# Nanobody mutants against an HxlR-family transcriptional regulator

Target, a bacterial HxlR-family transcriptional regulator: MKTFLHEGICPIRDILSRLGDKWSLLVLTTLYSNGTMRFNDIQRSLGDISQRMLTVTLRSLEADGLVHREVYPEVPPRVEYRLTDSGGI

Starting nanobody, numbered sequentially like the target: QVQLQESGGGLVQAGGSLRLSCAASGSIFSDASMGWYRQAPGKEREFVATILYDGSTFYADSVKGRFTISRDNAKNTVYLQMNSLKPEDTAVYYCAVYLEDGGFGESDVDYWGQGTQVTVSS

In silico complex, binder last:
């Protein structure tokens, strides 16, 4: 991310791709600052992210190994999110 | 718009089995989590079972070991296999769909089915 900003070159396709990366960075920053959070807490903290966009973003971050999704087996179950060691960069 | 159609309810003797189905029409994908709630006469709706989009399953203590939730993503269908039925299982059973992956309480449900009656006679 910072390397692209230093070069000052960002084609429209790259900008549109980074809109998804923008949400990834904001989610990671939020989790870094607040620790473990539930979905609705993350959404409220970001303020303007849609439910669908947050869902897609969290699944992408989990697949990339940057966010850990913890499922608690209470009744009904509860899900929380936190950074992995890799997501703490 | 998503529509949920439950089926498989009915009258059964105690100790018997039923299999409930809930088929989703519209654009529900394998990404959604699904579940079952039930409401007995004069009681609040209570959680029965959930299957998350990742395949994890969770059950109320009162049904654990007797009920099995499963899903067929190709058919957009969730099932509830109910074995060793008791009169206490008598209720209207509701299919539930969750689009969020945060909580699976009653207030977190995005789409409800119309309900199917299950009656277990002694």
């Amino acid at each position: 991310m910072k390397t692209f900003l230093h070069e000052g070159i960002c084609p429209i396709r790259d900008i549109l791709s980074r809109l998804g990366d923008k949400w990834s960075l904001l989610v990671l920053t939020t989790l870094y600052s607040n620790g473990t959070m539930r979905f609705n807490d993350i959404q409220r903290s970001l303020g303007d992210i849609s439910q669908r966009m947050l869902t897609v973003t969290l699944r992408s971050l989990e697949a990339d190994g940057l966010v850990h999704r913890e499922v608690y087996p209470e009744v009904p179950p509860r899900v929380e999110y936190r950074l992995t060691d890799s997501g703490g960069i | 718009q998503v529509q949920l159609q439950e089926s498989g309810g009915g009258l059964v003797q105690a100790g018997g089995s039923l299999r409930l189905s809930c088929a989703a029409s519209g654009s529900i994908f394998s990404d959604a989590s699904m579940g079952w709630y039930r409401q007995a006469p004069g009681k609040e709706r209570e959680f029965v079972a959930t299957i998350l989009y990742d395949g994890s399953t969770f059950y109320a203590d009162s049904v654990k070991g007797r009920f099995t939730i499963s899903r067929d993503n190709a058919k957009n269908t969730v099932y509830l296999q109910m074995n060793s039925l008791k009169p206490e299982d008598t209720a209207v059973y509701y299919c539930a769909v969750y689009l969020e992956d945060g909580g699976f309480g009653e207030s977190d449900v995005d789409y409800w089915g119309q309900g199917t009656q299950v009656t277990v006679s002694s």

All structures and binding effects described here were computed, not measured in the laboratory.

## 1. T50N/L52D

Here T50N/L52D left predicted binding about steady, and the parent sequence was retained. In CDR2, Thr50 had rested against target Pro77 and Leu52 against target Val71. Both contacts disappeared. Asp52 formed a salt bridge with target Arg69, while binder Asp54 and Asp101 lost theirs, and Asp101 paired with target Arg59 instead. The charge pairs thus seemed to have been rearranged without net benefit.

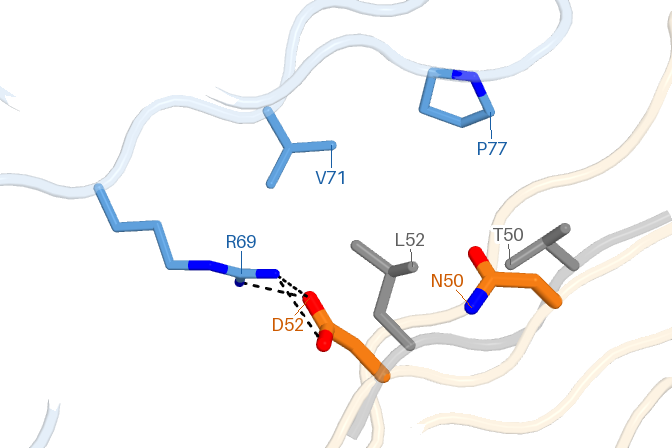
L52D and T50N near target Arg69, Val71 and Pro77, with old side chains gray, new ones orange and target residues blue. Throughout, dashed lines are the polar contacts of just the one model drawn; the description keeps to bonds found in a majority of the models.

## 2. Y53D/F104M

With Y53D/F104M, the binder was predicted to hold the target far less firmly, and it could not be placed reliably. Tyr53 in CDR2 had lain against target Arg59 and Arg69, and Phe104 in CDR3 against target Pro77 and Val79. Aspartate complements arginine in charge, but neither it nor methionine offers a broad, flat ring. The loss of either aromatic surface could have been responsible.

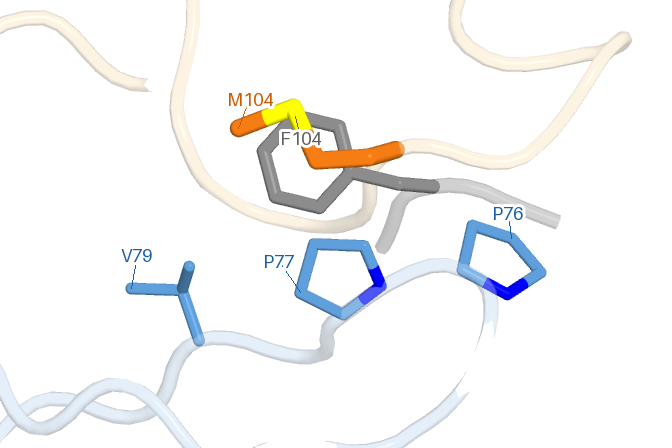
F104M near target Pro76, Pro77 and Val79.

## 3. E100Q/G103R

For E100Q/G103R, the model expected binding to rise, and this mutant became the parent sequence. In CDR3, Glu100 had touched target Phe39 and hydrogen-bonded to target Gln51. Gln100 kept the Phe39 contact and exchanged Gln51 for target Asn40. Gly103 had only grazed target Pro77, whereas Arg103 lay against target Arg38. Arginines can stack despite their like charges, so the added contact may have outweighed the repulsion, although either mutation could have supplied the gain.

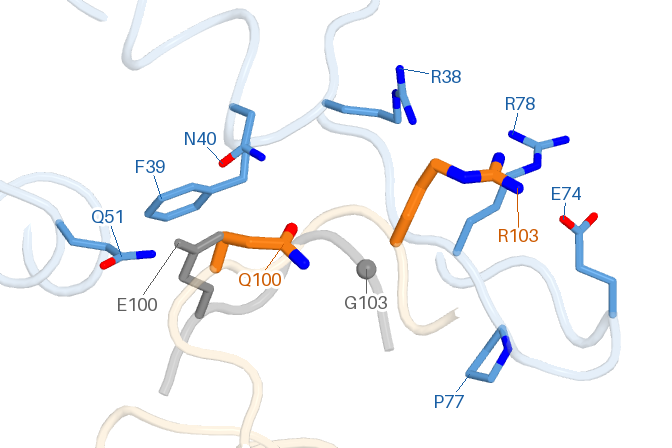
E100Q and G103R near target Arg38, Phe39, Asn40, Gln51 and Pro77.

## 4. Y53K/D54R

For the Y53K/D54R mutant, predicted binding deteriorated sharply relative to the parent sequence. Lys53 brought a positive charge close to target Arg59 and Arg69, where the tyrosine ring had been. Arg54 gave up the aspartate's salt bridge with Arg69 and sat against that like charge, though it also paired with target Glu62. The new bridge apparently could not compensate for crowding this basic patch with cations.

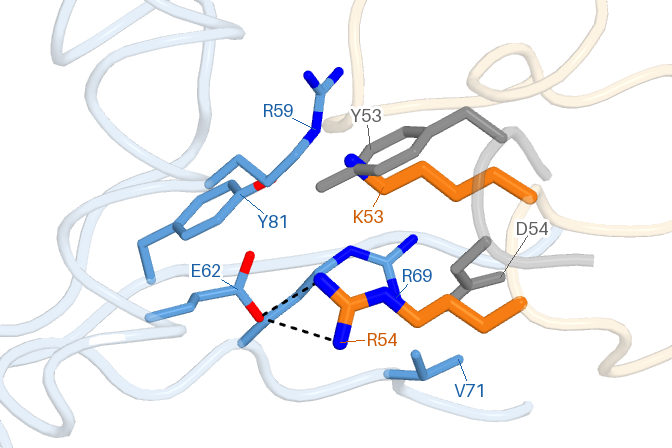
Y53K and D54R near target Arg59, Glu62 and Arg69.

## 5. F58I/G102L

Adding F58I/G102L was expected to make binding much weaker, and no dependable complex emerged. Phe58 in CDR2 had covered target Val71, Pro73 and Pro77, a nonpolar patch that the smaller isoleucine might span poorly. Gly102 in CDR3 had formed a backbone hydrogen bond with the target strand at Val79, a close approach that leucine could have obstructed.

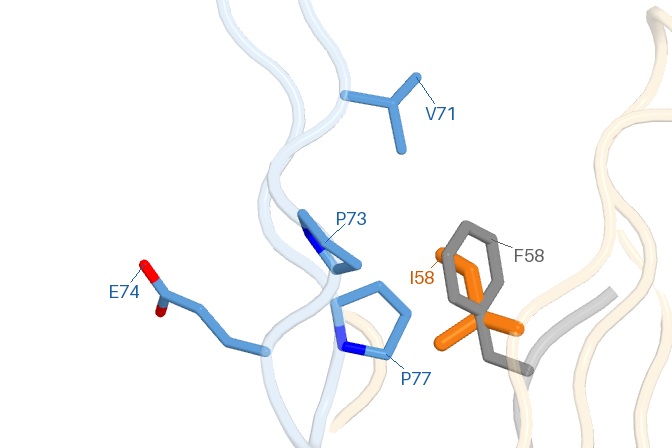
F58I near target Val71, Pro73 and Pro77.

## 6. D54I/L99F

Here D54I/L99F greatly lowered predicted binding and left the binder's position uncertain. Isoleucine could not reproduce the salt bridge between binder Asp54 and target Arg69, a plausible cause. Leu99 in CDR3 had hydrogen-bonded to target Gln51 through its backbone. Phenylalanine could in principle do the same, but its bulk may have shifted the loop.

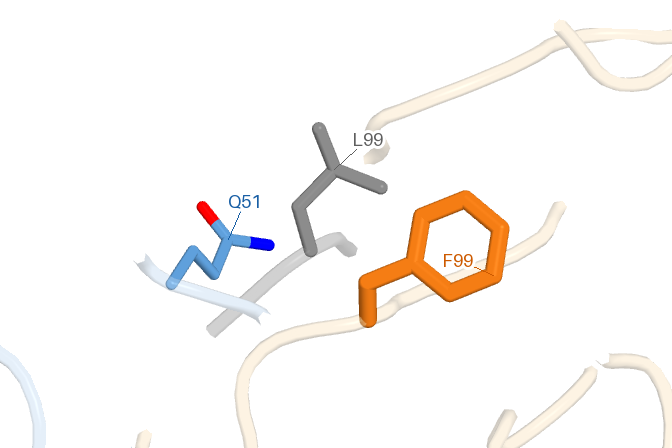
L99F near target Gln51.

## 7. T50V/D101Y

With T50V/D101Y, the modelled hold on the target was far weaker, with no well-defined binding mode. Valine is similar in size to Thr50, which had touched target Pro77. The more drastic change lay in CDR3, where Asp101 had made a salt bridge with target Arg69 and a hydrogen bond with target Tyr81. Putting a large neutral ring in place of that carboxylate seemed the likelier cause.

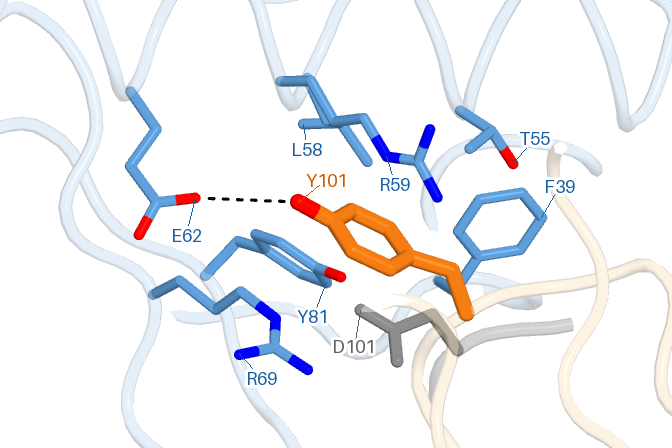
D101Y near target Arg59, Arg69 and Tyr81.

## 8. T50E/F104W

For T50E/F104W, the model expected binding to fall steeply and could not settle on an orientation. Glu50 introduced a charge where threonine had met the nonpolar ring of target Pro77. Binder Phe104 had fitted against target Pro77 and Val79 while forming a backbone hydrogen bond with Pro77. Tryptophan preserved aromatic character but may have been too large for that fit.

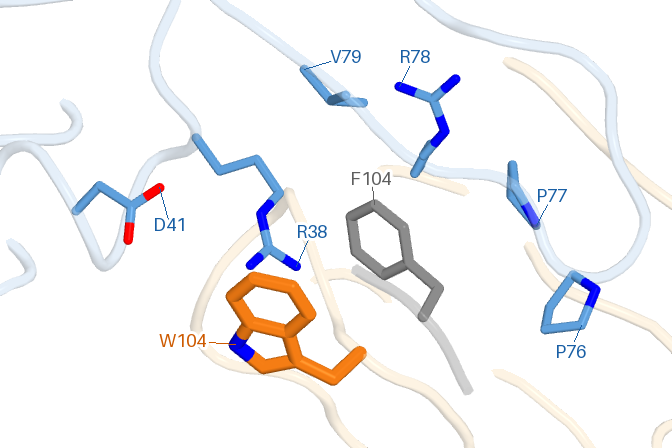
F104W near target Pro76, Pro77 and Val79, with the mutant superimposed on the parent's pose.

## 9. A32I/G102S

For the A32I/G102S mutant, predicted binding improved, and it replaced the parent sequence. Neither alanine nor isoleucine at CDR1 position 32 made a lasting target contact. Ser102 kept the backbone bond to target Val79 and added hydrogen bonds to target Arg38 and Asn40. A small hydroxyl group appeared well suited to this polar spot, although an indirect contribution from Ile32 could not be excluded.

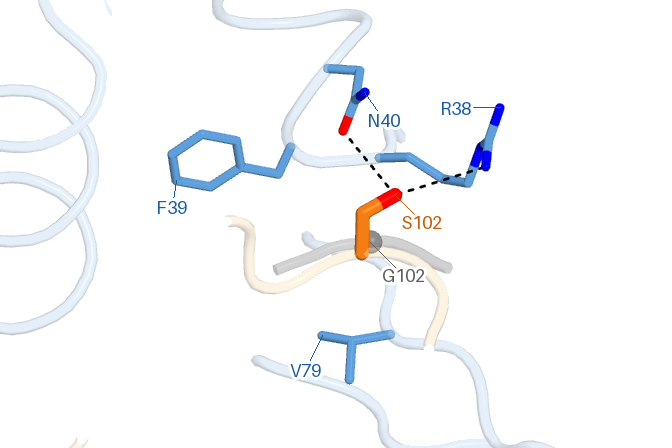
G102S near target Arg38, Asn40 and Val79.

## 10. Y53R/S102G

Adding Y53R/S102G was expected to make binding weaker. Binder Arg53 formed a salt bridge with target Glu62 and a hydrogen bond with target Tyr81, but it placed a positive charge beside target Arg59 and Arg69. Gly102 kept the backbone bond to target Val79 while losing the serine's bonds to target Arg38 and Asn40. Binder Asp101 also lost contact with Val79. Repulsion and the missing hydroxyl may both have contributed.

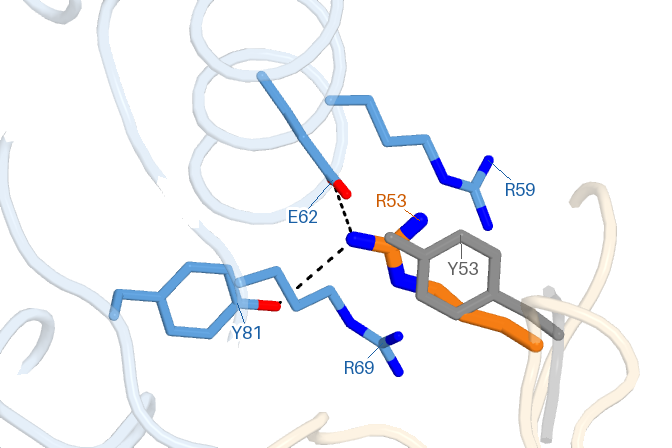
Y53R near target Arg59, Glu62, Arg69 and Tyr81.

## 11. L99G/S102L

Here L99G/S102L lowered predicted binding severely, and no trustworthy complex was obtained. Binder Leu99 had both touched and hydrogen-bonded to target Gln51. Glycine removed its side chain and may have loosened CDR3. Leu102 lacked the hydroxyl suited to target Arg38 and Asn40 and added bulk beside target Val79. As in mutant 5, leucine here accompanied a large loss, but it was never tested alone.

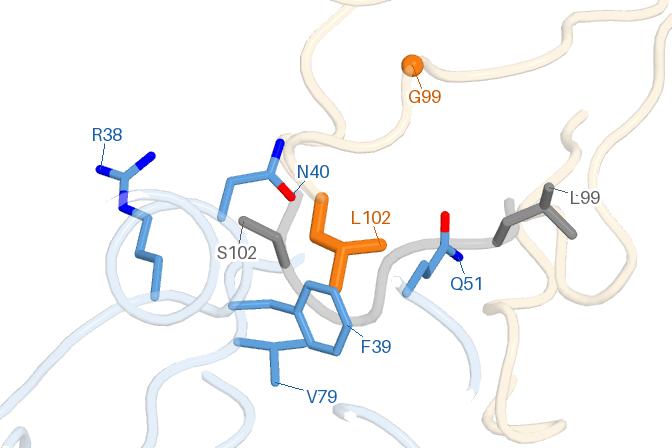
S102L and L99G near target Arg38, Asn40, Gln51 and Val79.

## 12. D54Y/S102G

With D54Y/S102G, the binder was predicted to grip the target much less firmly, and its placement was unresolved. Tyr54 removed the charge that had paired with target Arg69, and Gly102 removed the hydroxyl near target Arg38 and Asn40. Since earlier parent sequences had formed modelled complexes with Gly102, suspicion fell mainly on the loss of Asp54.

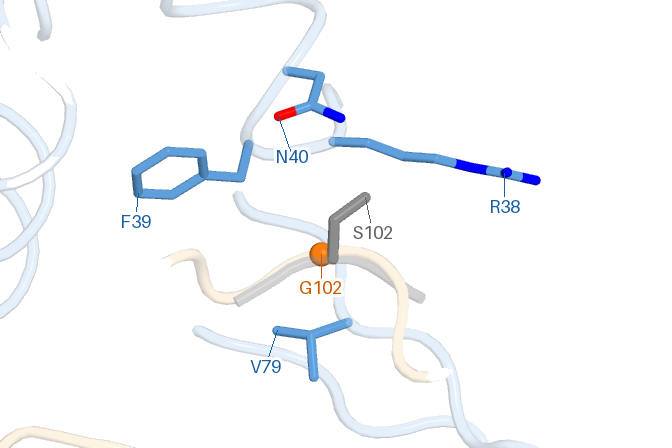
S102G near target Arg38, Asn40 and Val79.

## 13. D31S/F58L

For D31S/F58L, the model expected a large fall in binding and gave no reliable arrangement of the chains. Asp31 in CDR1 had engaged target Arg59 through a backbone hydrogen bond and a salt bridge, and serine could not supply the latter. Leu58, like isoleucine earlier, was hydrophobic but perhaps lacked the breadth to cover target Val71, Pro73 and Pro77.

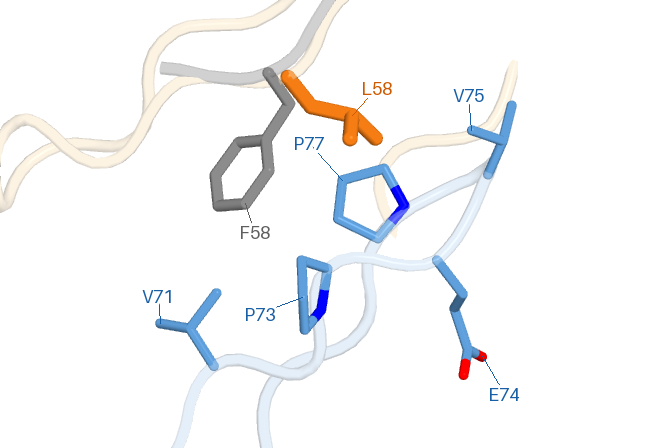
F58L near target Val71, Pro73 and Pro77.

## 14. F58P/F104Y

For the F58P/F104Y mutant, predicted binding deteriorated greatly, and the docking geometry was uncertain. Pro58 removed the aromatic ring from target Val71, Pro73 and Pro77 and may have distorted the binder's own strand. Tyr104 merely added a hydroxyl to the ring that had met target Pro77 and Val79. Proline was the more disruptive substitution, so this result said little about tyrosine alone.

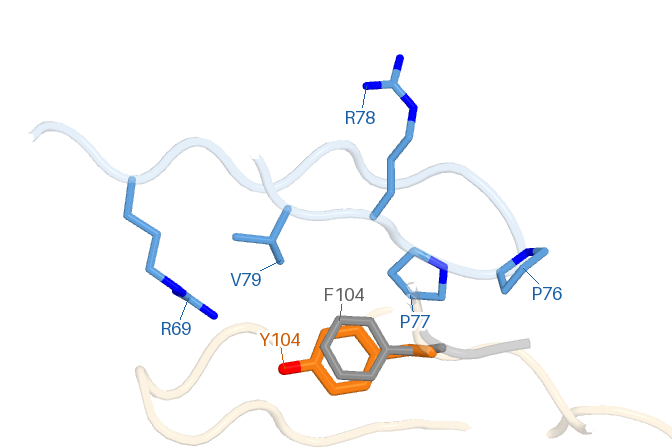
F104Y near target Pro76, Pro77 and Val79.

## 15. D31E/F104D

Adding D31E/F104D was expected to make binding far weaker. Binder Glu31 retained the backbone bond to target Arg59 but not the salt bridge. Asp104 paired with target Arg38 and gave up the phenylalanine's contacts with target Pro77 and Val79, including the backbone bond to Pro77. Binder Leu99 and Ser102 also lost their backbone bonds to target Gln51 and Val79, respectively. This suggested that CDR3 had been unseated, at a cost the new salt bridge did not repay.

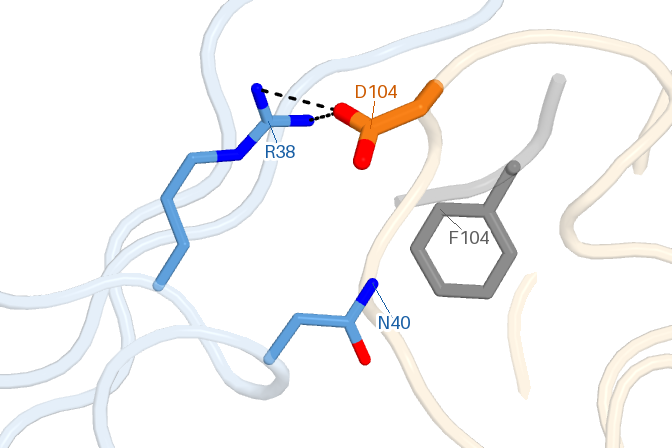
F104D near target Arg38 and Asn40, with the parent binder superimposed on the mutant's pose.

## 16. Y53W/Q100K

Here Y53W/Q100K raised predicted binding, and the mutant became the parent sequence. Binder Trp53 lay against target Arg59 and Arg69, though without the tyrosine's hydrogen bond to Arg69. Lys100 stayed against target Phe39 but lost the glutamine's bond to target Asn40. Binder Ser102 also lost its bond to Asn40, and Asp31 its salt bridge with Arg59. The contacts did not readily explain the gain, although the larger indole ring may have offered the arginines a better surface.

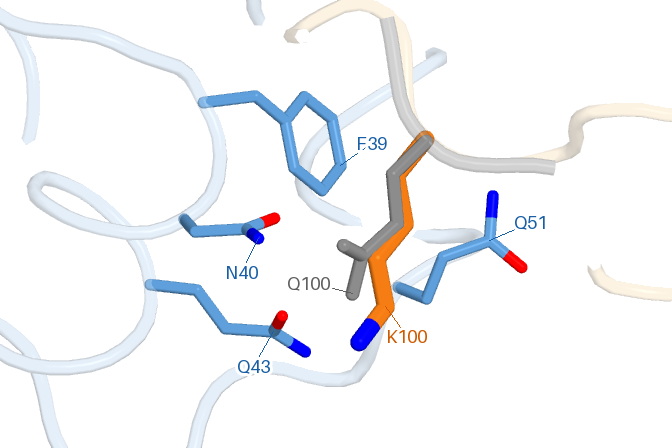
Q100K near target Phe39, Asn40 and Gln51.

## The best design and what the target favors

The best design was mutant 16, which carried A32I/Y53W/Q100K/G102S/G103R. Its interface was modelled with confidence, and its predicted binding was far better than that of the starting nanobody.

Final sequence: QVQLQESGGGLVQAGGSLRLSCAASGSIFSDISMGWYRQAPGKEREFVATILWDGSTFYADSVKGRFTISRDNAKNTVYLQMNSLKPEDTAVYYCAVYLKDSRFGESDVDYWGQGTQVTVSS

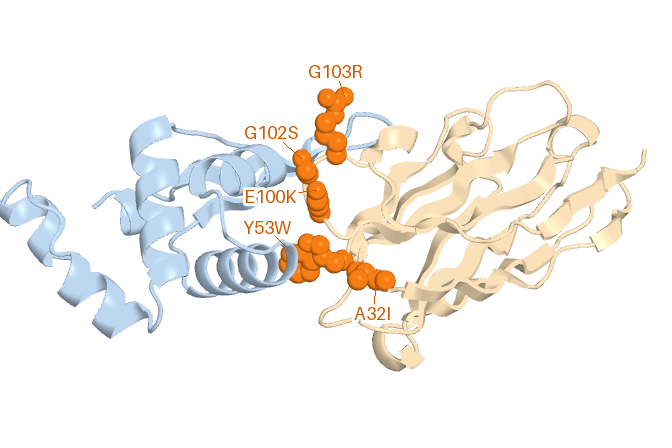
The whole final complex, with the target pale blue, the binder pale orange and side chains that differ from the start shown as orange spheres.

Because mutations came in pairs, preferences at single positions remained inferences. On the target's nonpolar strand and loop surface, the predictions favored phenylalanine at binder position 58, over Val71, Pro73 and Pro77, and at position 104, over Pro77 and Val79. Every mutant that replaced either ring fared far worse. Binder Phe47 and Leu52 extended this hydrophobic contact.

Around target Arg59 and Arg69, the predictions favored tryptophan or tyrosine at binder position 53, with aspartates at 54 and 101 to pair with Arg69. Asp31 was also retained, although only its backbone bond to Arg59 survived in the final complex.

In CDR3, they favored a small residue at position 102, preferably serine, which allowed backbone pairing with target Val79 and a hydrogen bond to target Arg38. Position 100 accepted several long polar side chains against target Phe39, with glutamine and lysine appearing in improved mutants. Arginine at 103 was accommodated beside Arg38, so the cost of positive charge seemed to depend on its location.

The predictions argued against charged residues at binder position 53, leucine at 102, loss of the acids facing target Arg69, and trading an aromatic contact for a new salt bridge.